Biochemist: The site on CheW, a bacterial chemotaxis protein, mixes hydrophobic side chains with charges of both signs, largely along beta strands. How does a nanobody cover the greasy parts while accommodating the charges beside them?

The target is MKDQPGNSGAEREGKYLTFSLGDEEYGIGILKVKEIIGMMRITPVPQTPEFVKGVINLRGKVIPVIDLRLRFGIEEIGYTERTCIIVVEIVGSDAKMHIGVVVDSVSEVLNIKGADIEDTPSFGTALDTDYVLGMAKTGAGVKILLDIDRVVSNSELSLLDKVA

The starting nanobody is EVQVVESGGGLVQPGGSLRLSCAASGFSFSSIILLMGWYRQAPGNQHERVAIIYSSGSTEYPDSVKGRFTISRDNAKNTGYLQMNSLKSEDTAVYYCATNALLEDISAIEYWGQGTQVTVSS

Backbone model:
């Protein structure tokens, strides 16, 4: 697999904020993280998909909030003192926006080398997930690295922009 | 211990300028300041976001100050600055600096200063 343009291993190397959703650990690039806040009241917005929890007023800025557990089909558990919202910048085809992401807990910031990142196997449509950058092997186990820009579709981003 | 201290407030005539400073100290070497921001509160009003600068260098301003105010940060000194030009009477408020930081223990902590008064009056 030599001489592939855009070597995804080297492009994926860098600092990641890791966090838990259910029994698994995930990572997003630290440059996408704008702030991390504790749970606060989320105002529901009617006629939105279930993974859209609503909006928050973060010091005068209205931020849509999504729940990645619901987005990924993971069983939702109740909130704990470790539950928090990671505010990320998502870049779609039309615009940039900030979105809050509910996670079960934040774990750590890790430097992940390109050599430690493996592609996910493709076995047809069941494993064809556009928002996974790869699987990182670390000393503590395997972490699922997300391309946060692809976690929501462009149509879903338009919906979130409309509700913000 | 972590401290956030504002300075540079004062009395200025309409059309004038002020430069506010926000000194953040007490952070360990491994801490990451995700953002530094300026907020203001006039009597009878809620806090208004005035300017935010992220660790990436990107910035945000509301329309009320866009083009007149400029936020910057010196990461080596953990210091943020707010350059305020073309000041108007409606800019009169107490200005607060706030930080959102990720510490060694992965706690995300918001630190606020005590505020500095800016008064724009003829």

Structural biologist: We can compare each variant with the baseline, the best design so far. All structures and changes in binding here are predictions, not measurements. Numbering runs sequentially along each chain, without an antibody scheme.

Biochemist: What does E60Y do in CDR2?

Structural biologist: The binder's Glu60 forms a salt bridge with target Lys61 and a hydrogen bond to His98. With tyrosine, the modelled interaction gets weaker. No reliable pose emerges, but losing the charge pair is a plausible cause.

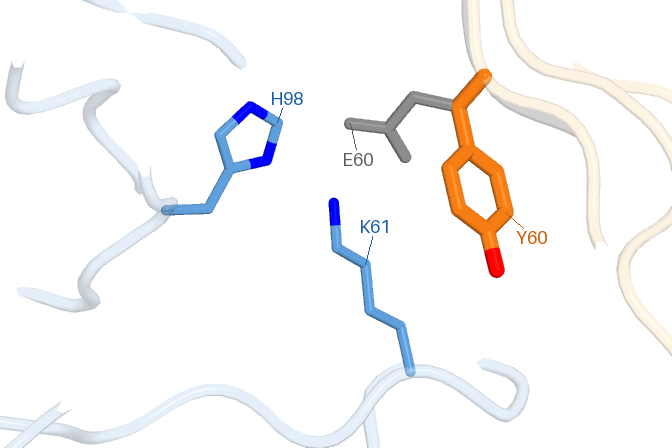
E60Y near target Lys61 and His98, with the old side chain gray, the new one orange and target residues blue. Each close-up shows one of several predicted models, with close polar atoms joined by dashes; the description keeps to bonds found in a majority of the models.

Biochemist: And L34N, N100I and A108K together?

Structural biologist: Leu34 in CDR1 rests against target Val33, Glu35 and Ile36. In CDR3, Asn100 contacts Glu35 and hydrogen-bonds to the backbone of Ile36, a residue Ala108 also touches. The variant underperforms in silico, and its placement is uncertain. No single substitution can be blamed.

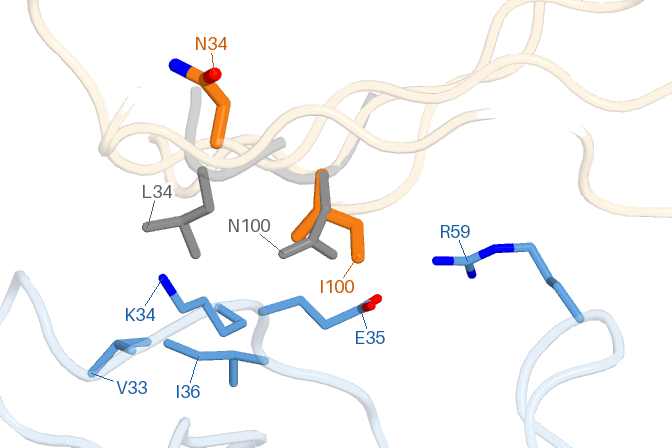
L34N and N100I beside target Val33, Glu35 and Ile36.

Biochemist: What about I106G in CDR3?

Structural biologist: The binder's Ile106 lies against the target strand bearing Val106, Ser107 and Glu108. The variant is superior by the score and becomes the baseline. Glycine only grazes that strand, while binder Leu102 gains contact with target Leu17, and binder Arg49 nears the like-charged target Arg59. Removing the branched side chain may let the loop settle differently.

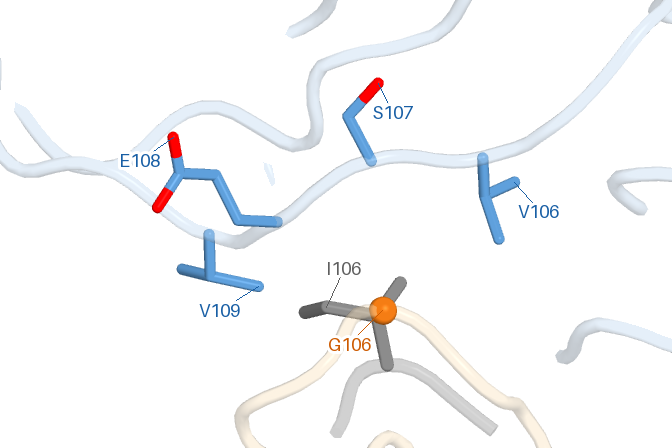
I106G beside target Val106, Ser107, Glu108 and Val109.

Biochemist: How does E110Y fare?

Structural biologist: Glu110 in CDR3 pairs with target Arg59 in the starting design, but has no stable partner in this baseline. The variant is much less likely to bind, by the model, and lacks a dependable pose. The baseline's contacts don't explain this.

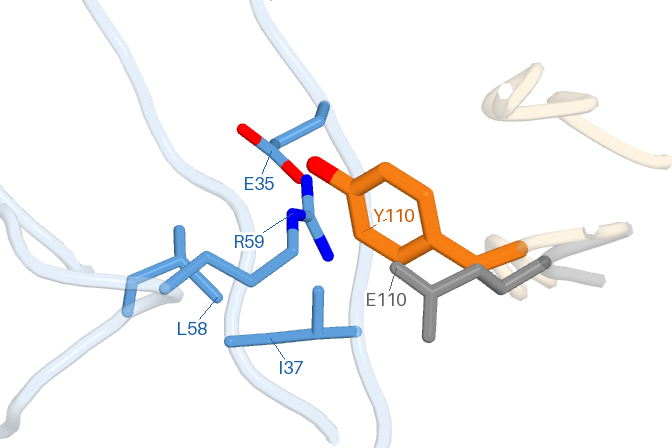
E110Y with target Glu35, Ile37, Leu58 and Arg59.

Biochemist: Back in CDR2, what of E60F?

Structural biologist: Glu60 still pairs with target Lys61. Phenylalanine is expected to reduce affinity greatly, and the complex is uncertain. Both aromatic replacements remove the carboxylate, which suggests that the charge matters.

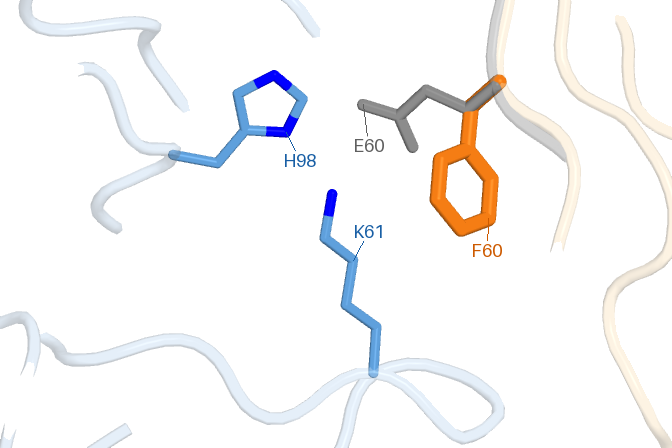
E60F near target Lys61 and His98.

Biochemist: And Y54Q, in the same loop?

Structural biologist: Tyr54 leans on target Lys34 and His98. The modelled interaction gets far weaker, with no trustworthy geometry. Glutamine probably cannot replace the broad surface that the ring offers those side chains.

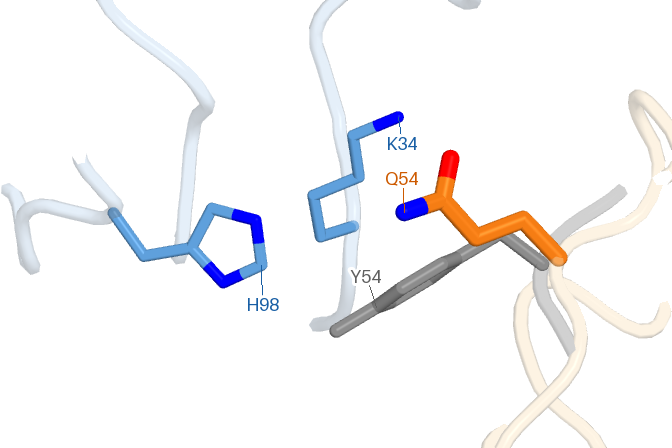
Y54Q beside target Lys34 and His98.

Biochemist: What happens with G106R?

Structural biologist: Gly106 brushes target Val106, Ser107 and Glu108. The score is essentially unchanged, so glycine stays. Arginine finds no lasting partner, binder Leu102 trades target Val109 for Val106 and Glu108, and binder Arg49 is no longer near target Arg59. A long, flexible side chain seems tolerable here.

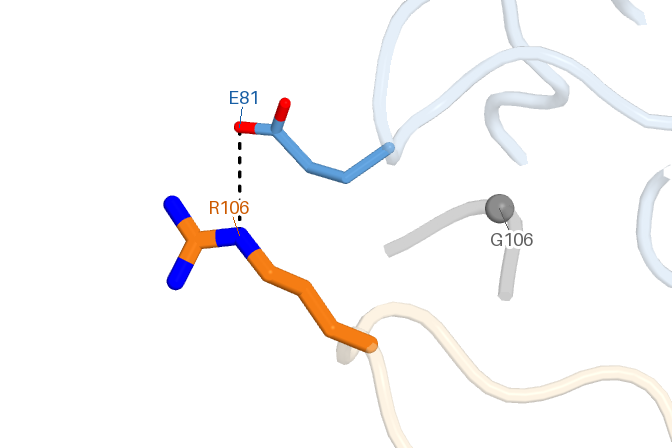
G106R with target Glu81.

Biochemist: What does N100L do?

Structural biologist: In this baseline, Asn100 touches target Glu35 and Ile36 only lightly. Leucine underperforms badly in silico and leaves the pose unresolved. It is similar in size, so the polar amide may matter more than those faint contacts suggest.

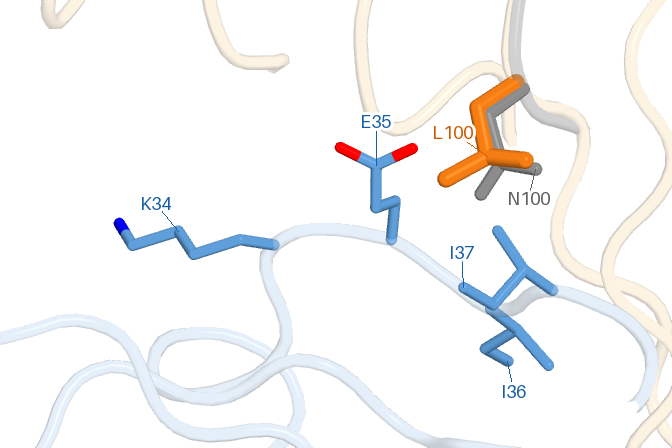
N100L near target Lys34, Glu35, Ile36 and Ile37.

Biochemist: How about S56D, A108F and E110D together?

Structural biologist: Ser56 in CDR2 grazes target Lys34, Ala108 sits against Ile36, and Glu110 has no consistent contact. This variant outperforms the baseline in silico, and all three substitutions carry forward. Asp56 forms a salt bridge with Lys34, though near the like-charged target Glu89. Phe108 spreads across target Ile36, Ile37, Gly38 and Cys84, while Asp110 remains unpaired. The charge pair and the added hydrophobic burial could both help, but their shares cannot be separated.

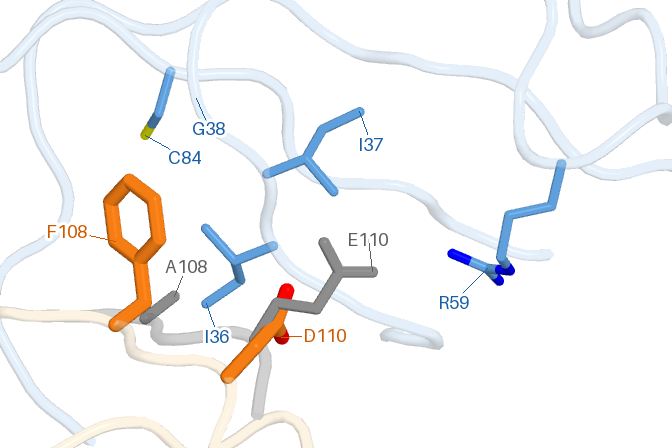
A108F and E110D with target Ile36, Ile37, Gly38, Arg59 and Cys84.

Biochemist: What follows from N100L, G106M and F108A?

Structural biologist: Asn100 now contacts target Glu35 and hydrogen-bonds to the Ile36 backbone. Gly106 skims target Val106 and Ser107, and Phe108 covers the patch around Ile37. The variant is far inferior by the score, with no reliable pose. Leucine at 100 is already unfavorable alone, and losing the ring may add to that.

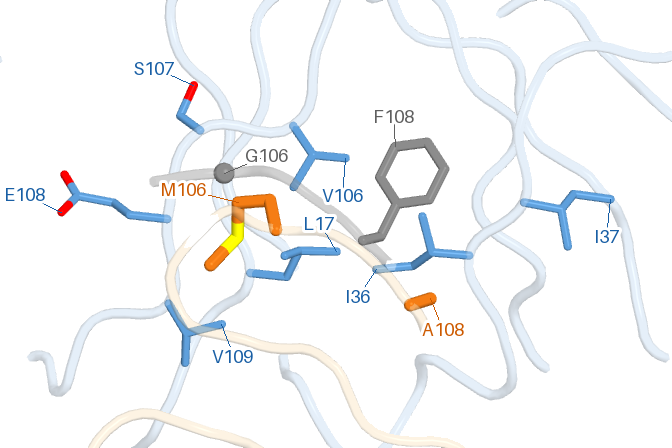
F108A and G106M near target Ile36, Ile37, Val106 and Ser107.

Biochemist: And N100V, G106W and F108K?

Structural biologist: The same backbone bond, light strand contact and hydrophobic patch are involved. By the model, binding is much less likely, and the arrangement is unclear. Valine has no side-chain hydrogen bonding, and lysine brings charge to a greasy surface, so either could contribute.

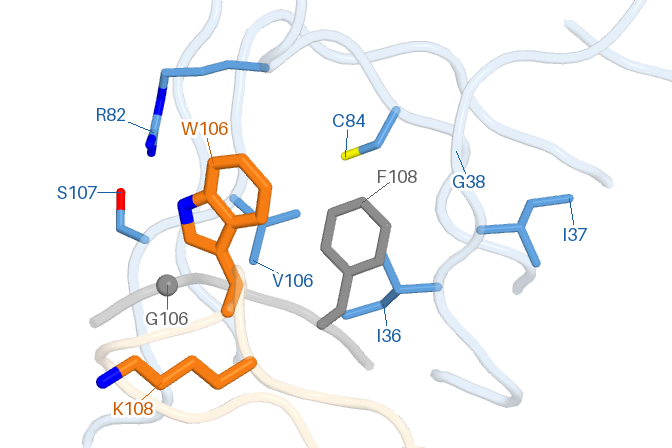
G106W and F108K near target Ile36, Ile37, Cys84 and Val106.

Biochemist: What about the polar set N100S, G106Q and F108Q?

Structural biologist: Starting from those same contacts, the modelled interaction gets much weaker, again without a dependable structure. Serine may be too short to stand in for asparagine, and glutamine may cover the patch poorly, but neither effect is isolated.

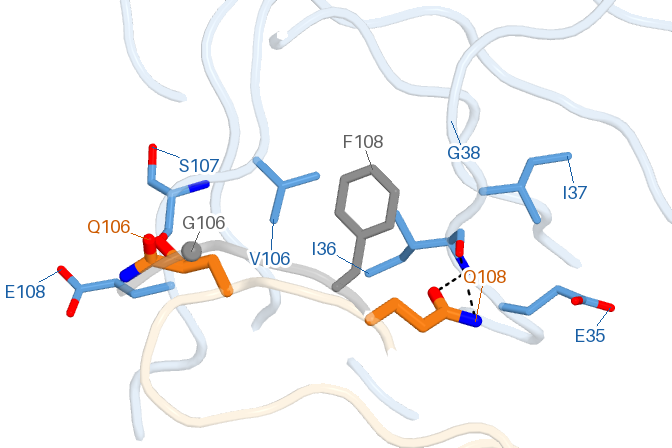
F108Q and G106Q near target Ile36, Ile37, Val106 and Ser107.

Biochemist: And N100R alone?

Structural biologist: It replaces the amide that sits against target Glu35 and bonds to the Ile36 backbone. Predicted affinity falls sharply, and no convincing pose appears. Arginine could in principle pair with Glu35, but the position seems to need a compact amide.

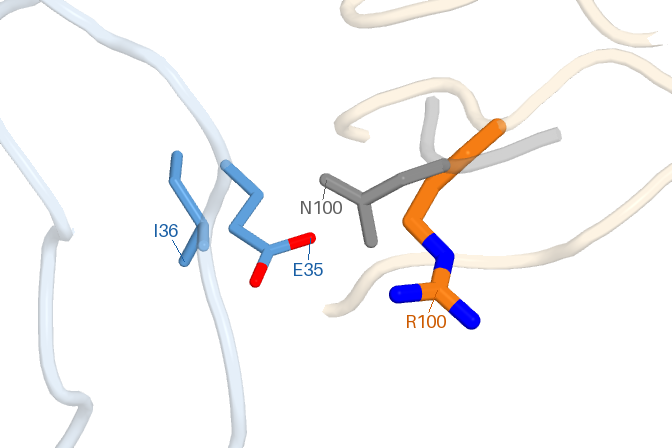
N100R beside target Glu35 and Ile36.

Biochemist: In CDR1, what does L35Y do?

Structural biologist: The binder's Leu35 rests on the target's Glu35. Tyrosine is markedly inferior by the score. Its contacts cannot be assigned, though the larger ring may crowd the interface.

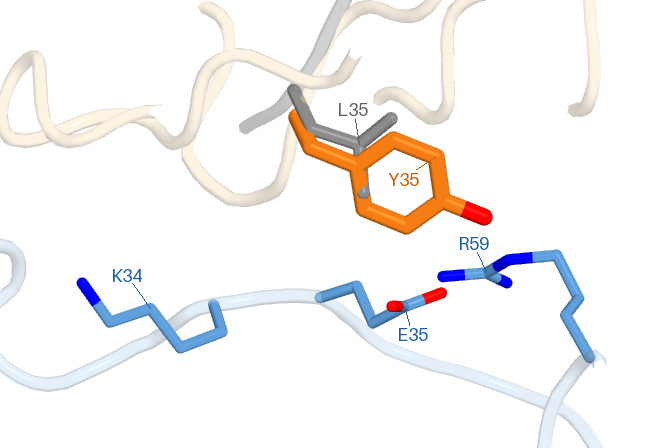
L35Y near target Lys34, Glu35 and Arg59.

Biochemist: How does S58T compare?

Structural biologist: Ser58 in CDR2 hydrogen-bonds to target Lys34. The variant is about level in silico, so serine remains. Threonine only brushes Lys34, suggesting that this bond adds little, perhaps because binder Asp56 already engages the lysine.

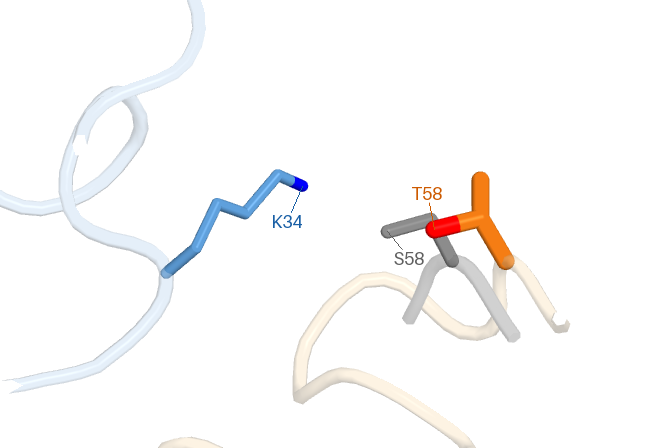
S58T beside target Lys34.

Biochemist: And S55L, nearby?

Structural biologist: Ser55 scarcely reaches target Val33. Leucine is expected to enhance affinity greatly and joins the baseline. It nestles against Ile30 and Leu31 on a target helix. Binder Asp56 also gains contact with Leu31, while binder Ile32 loses contact with Ile30. Burying that hydrophobic pair is the likely benefit.

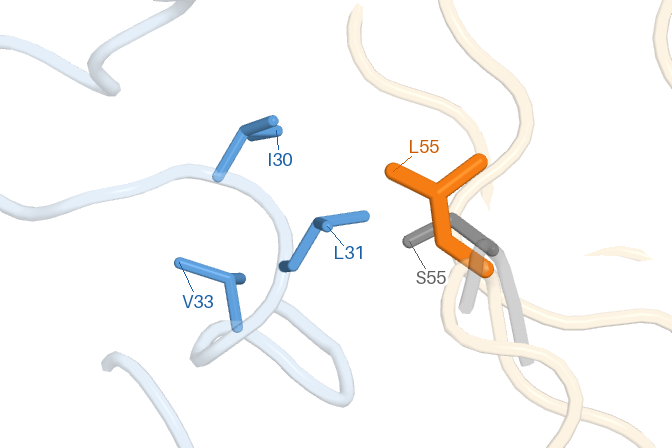
S55L with target Ile30, Leu31 and Val33.

Biochemist: What about E104L in CDR3?

Structural biologist: Glu104 lightly touches target Ser107 and Glu108. The modelled interaction gets weaker, so glutamate stays. Leucine just grazes Glu108, and binder Leu102 shifts from target Val106 to Val109. A greasy side chain probably finds little to bury at this polar edge.

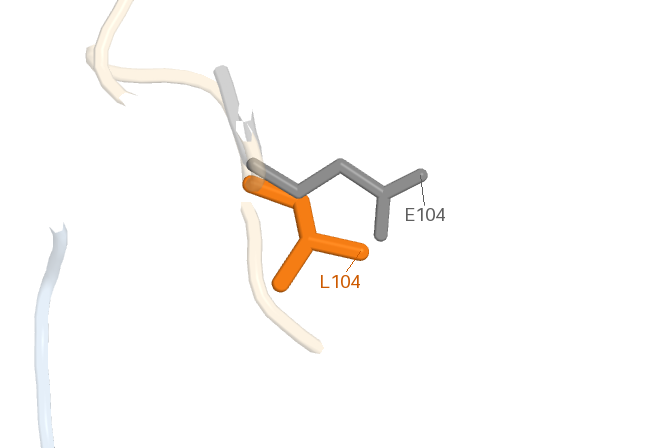
E104L, with no target residue close enough to be drawn.

Biochemist: Which design ranks highest overall?

Structural biologist: The one carrying S55L, S56D, I106G, A108F and E110D. It is far superior to the start by the score, and its interface is predicted with confidence.

Its sequence is EVQVVESGGGLVQPGGSLRLSCAASGFSFSSIILLMGWYRQAPGNQHERVAIIYLDGSTEYPDSVKGRFTISRDNAKNTGYLQMNSLKSEDTAVYYCATNALLEDGSFIDYWGQGTQVTVSS

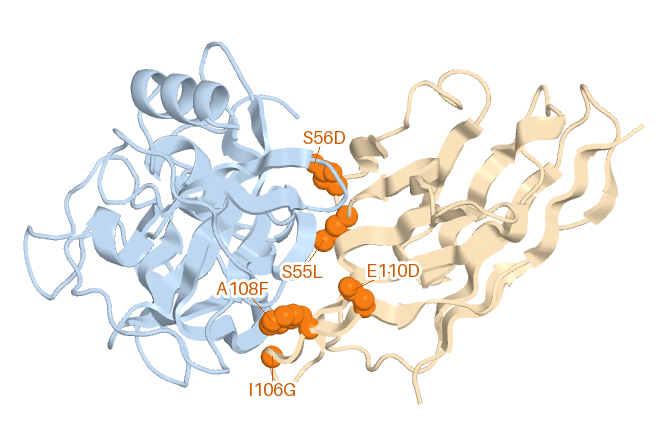
The whole final complex, with the target pale blue, the binder pale orange and side chains that differ from the start as orange spheres.

Biochemist: So what does CheW want from a binder?

Structural biologist: The predictions favor hydrophobic side chains where the target offers matching surface: binder Leu55 on the helix at Ile30 and Leu31, Leu34 across Val33 and Ile36, and Phe108 on the patch around Ile37 and Cys84. They also favor acids opposite the target's lysines, Glu60 at Lys61 and Asp56 at Lys34. Support for Leu34, Asp56 and Phe108 comes only from combined substitutions. The binder's Tyr54 supplies a ring against Lys34 and His98, and Asn100 a compact amide for the Ile36 backbone.

On the binder, the predictions argue against replacing Asn100, and against aromatics at 60, glutamine at 54, tyrosine at 35 or 110, and leucine at 104. At 106, glycine and arginine do about equally well, while isoleucine is disfavored despite its closer contact with the target.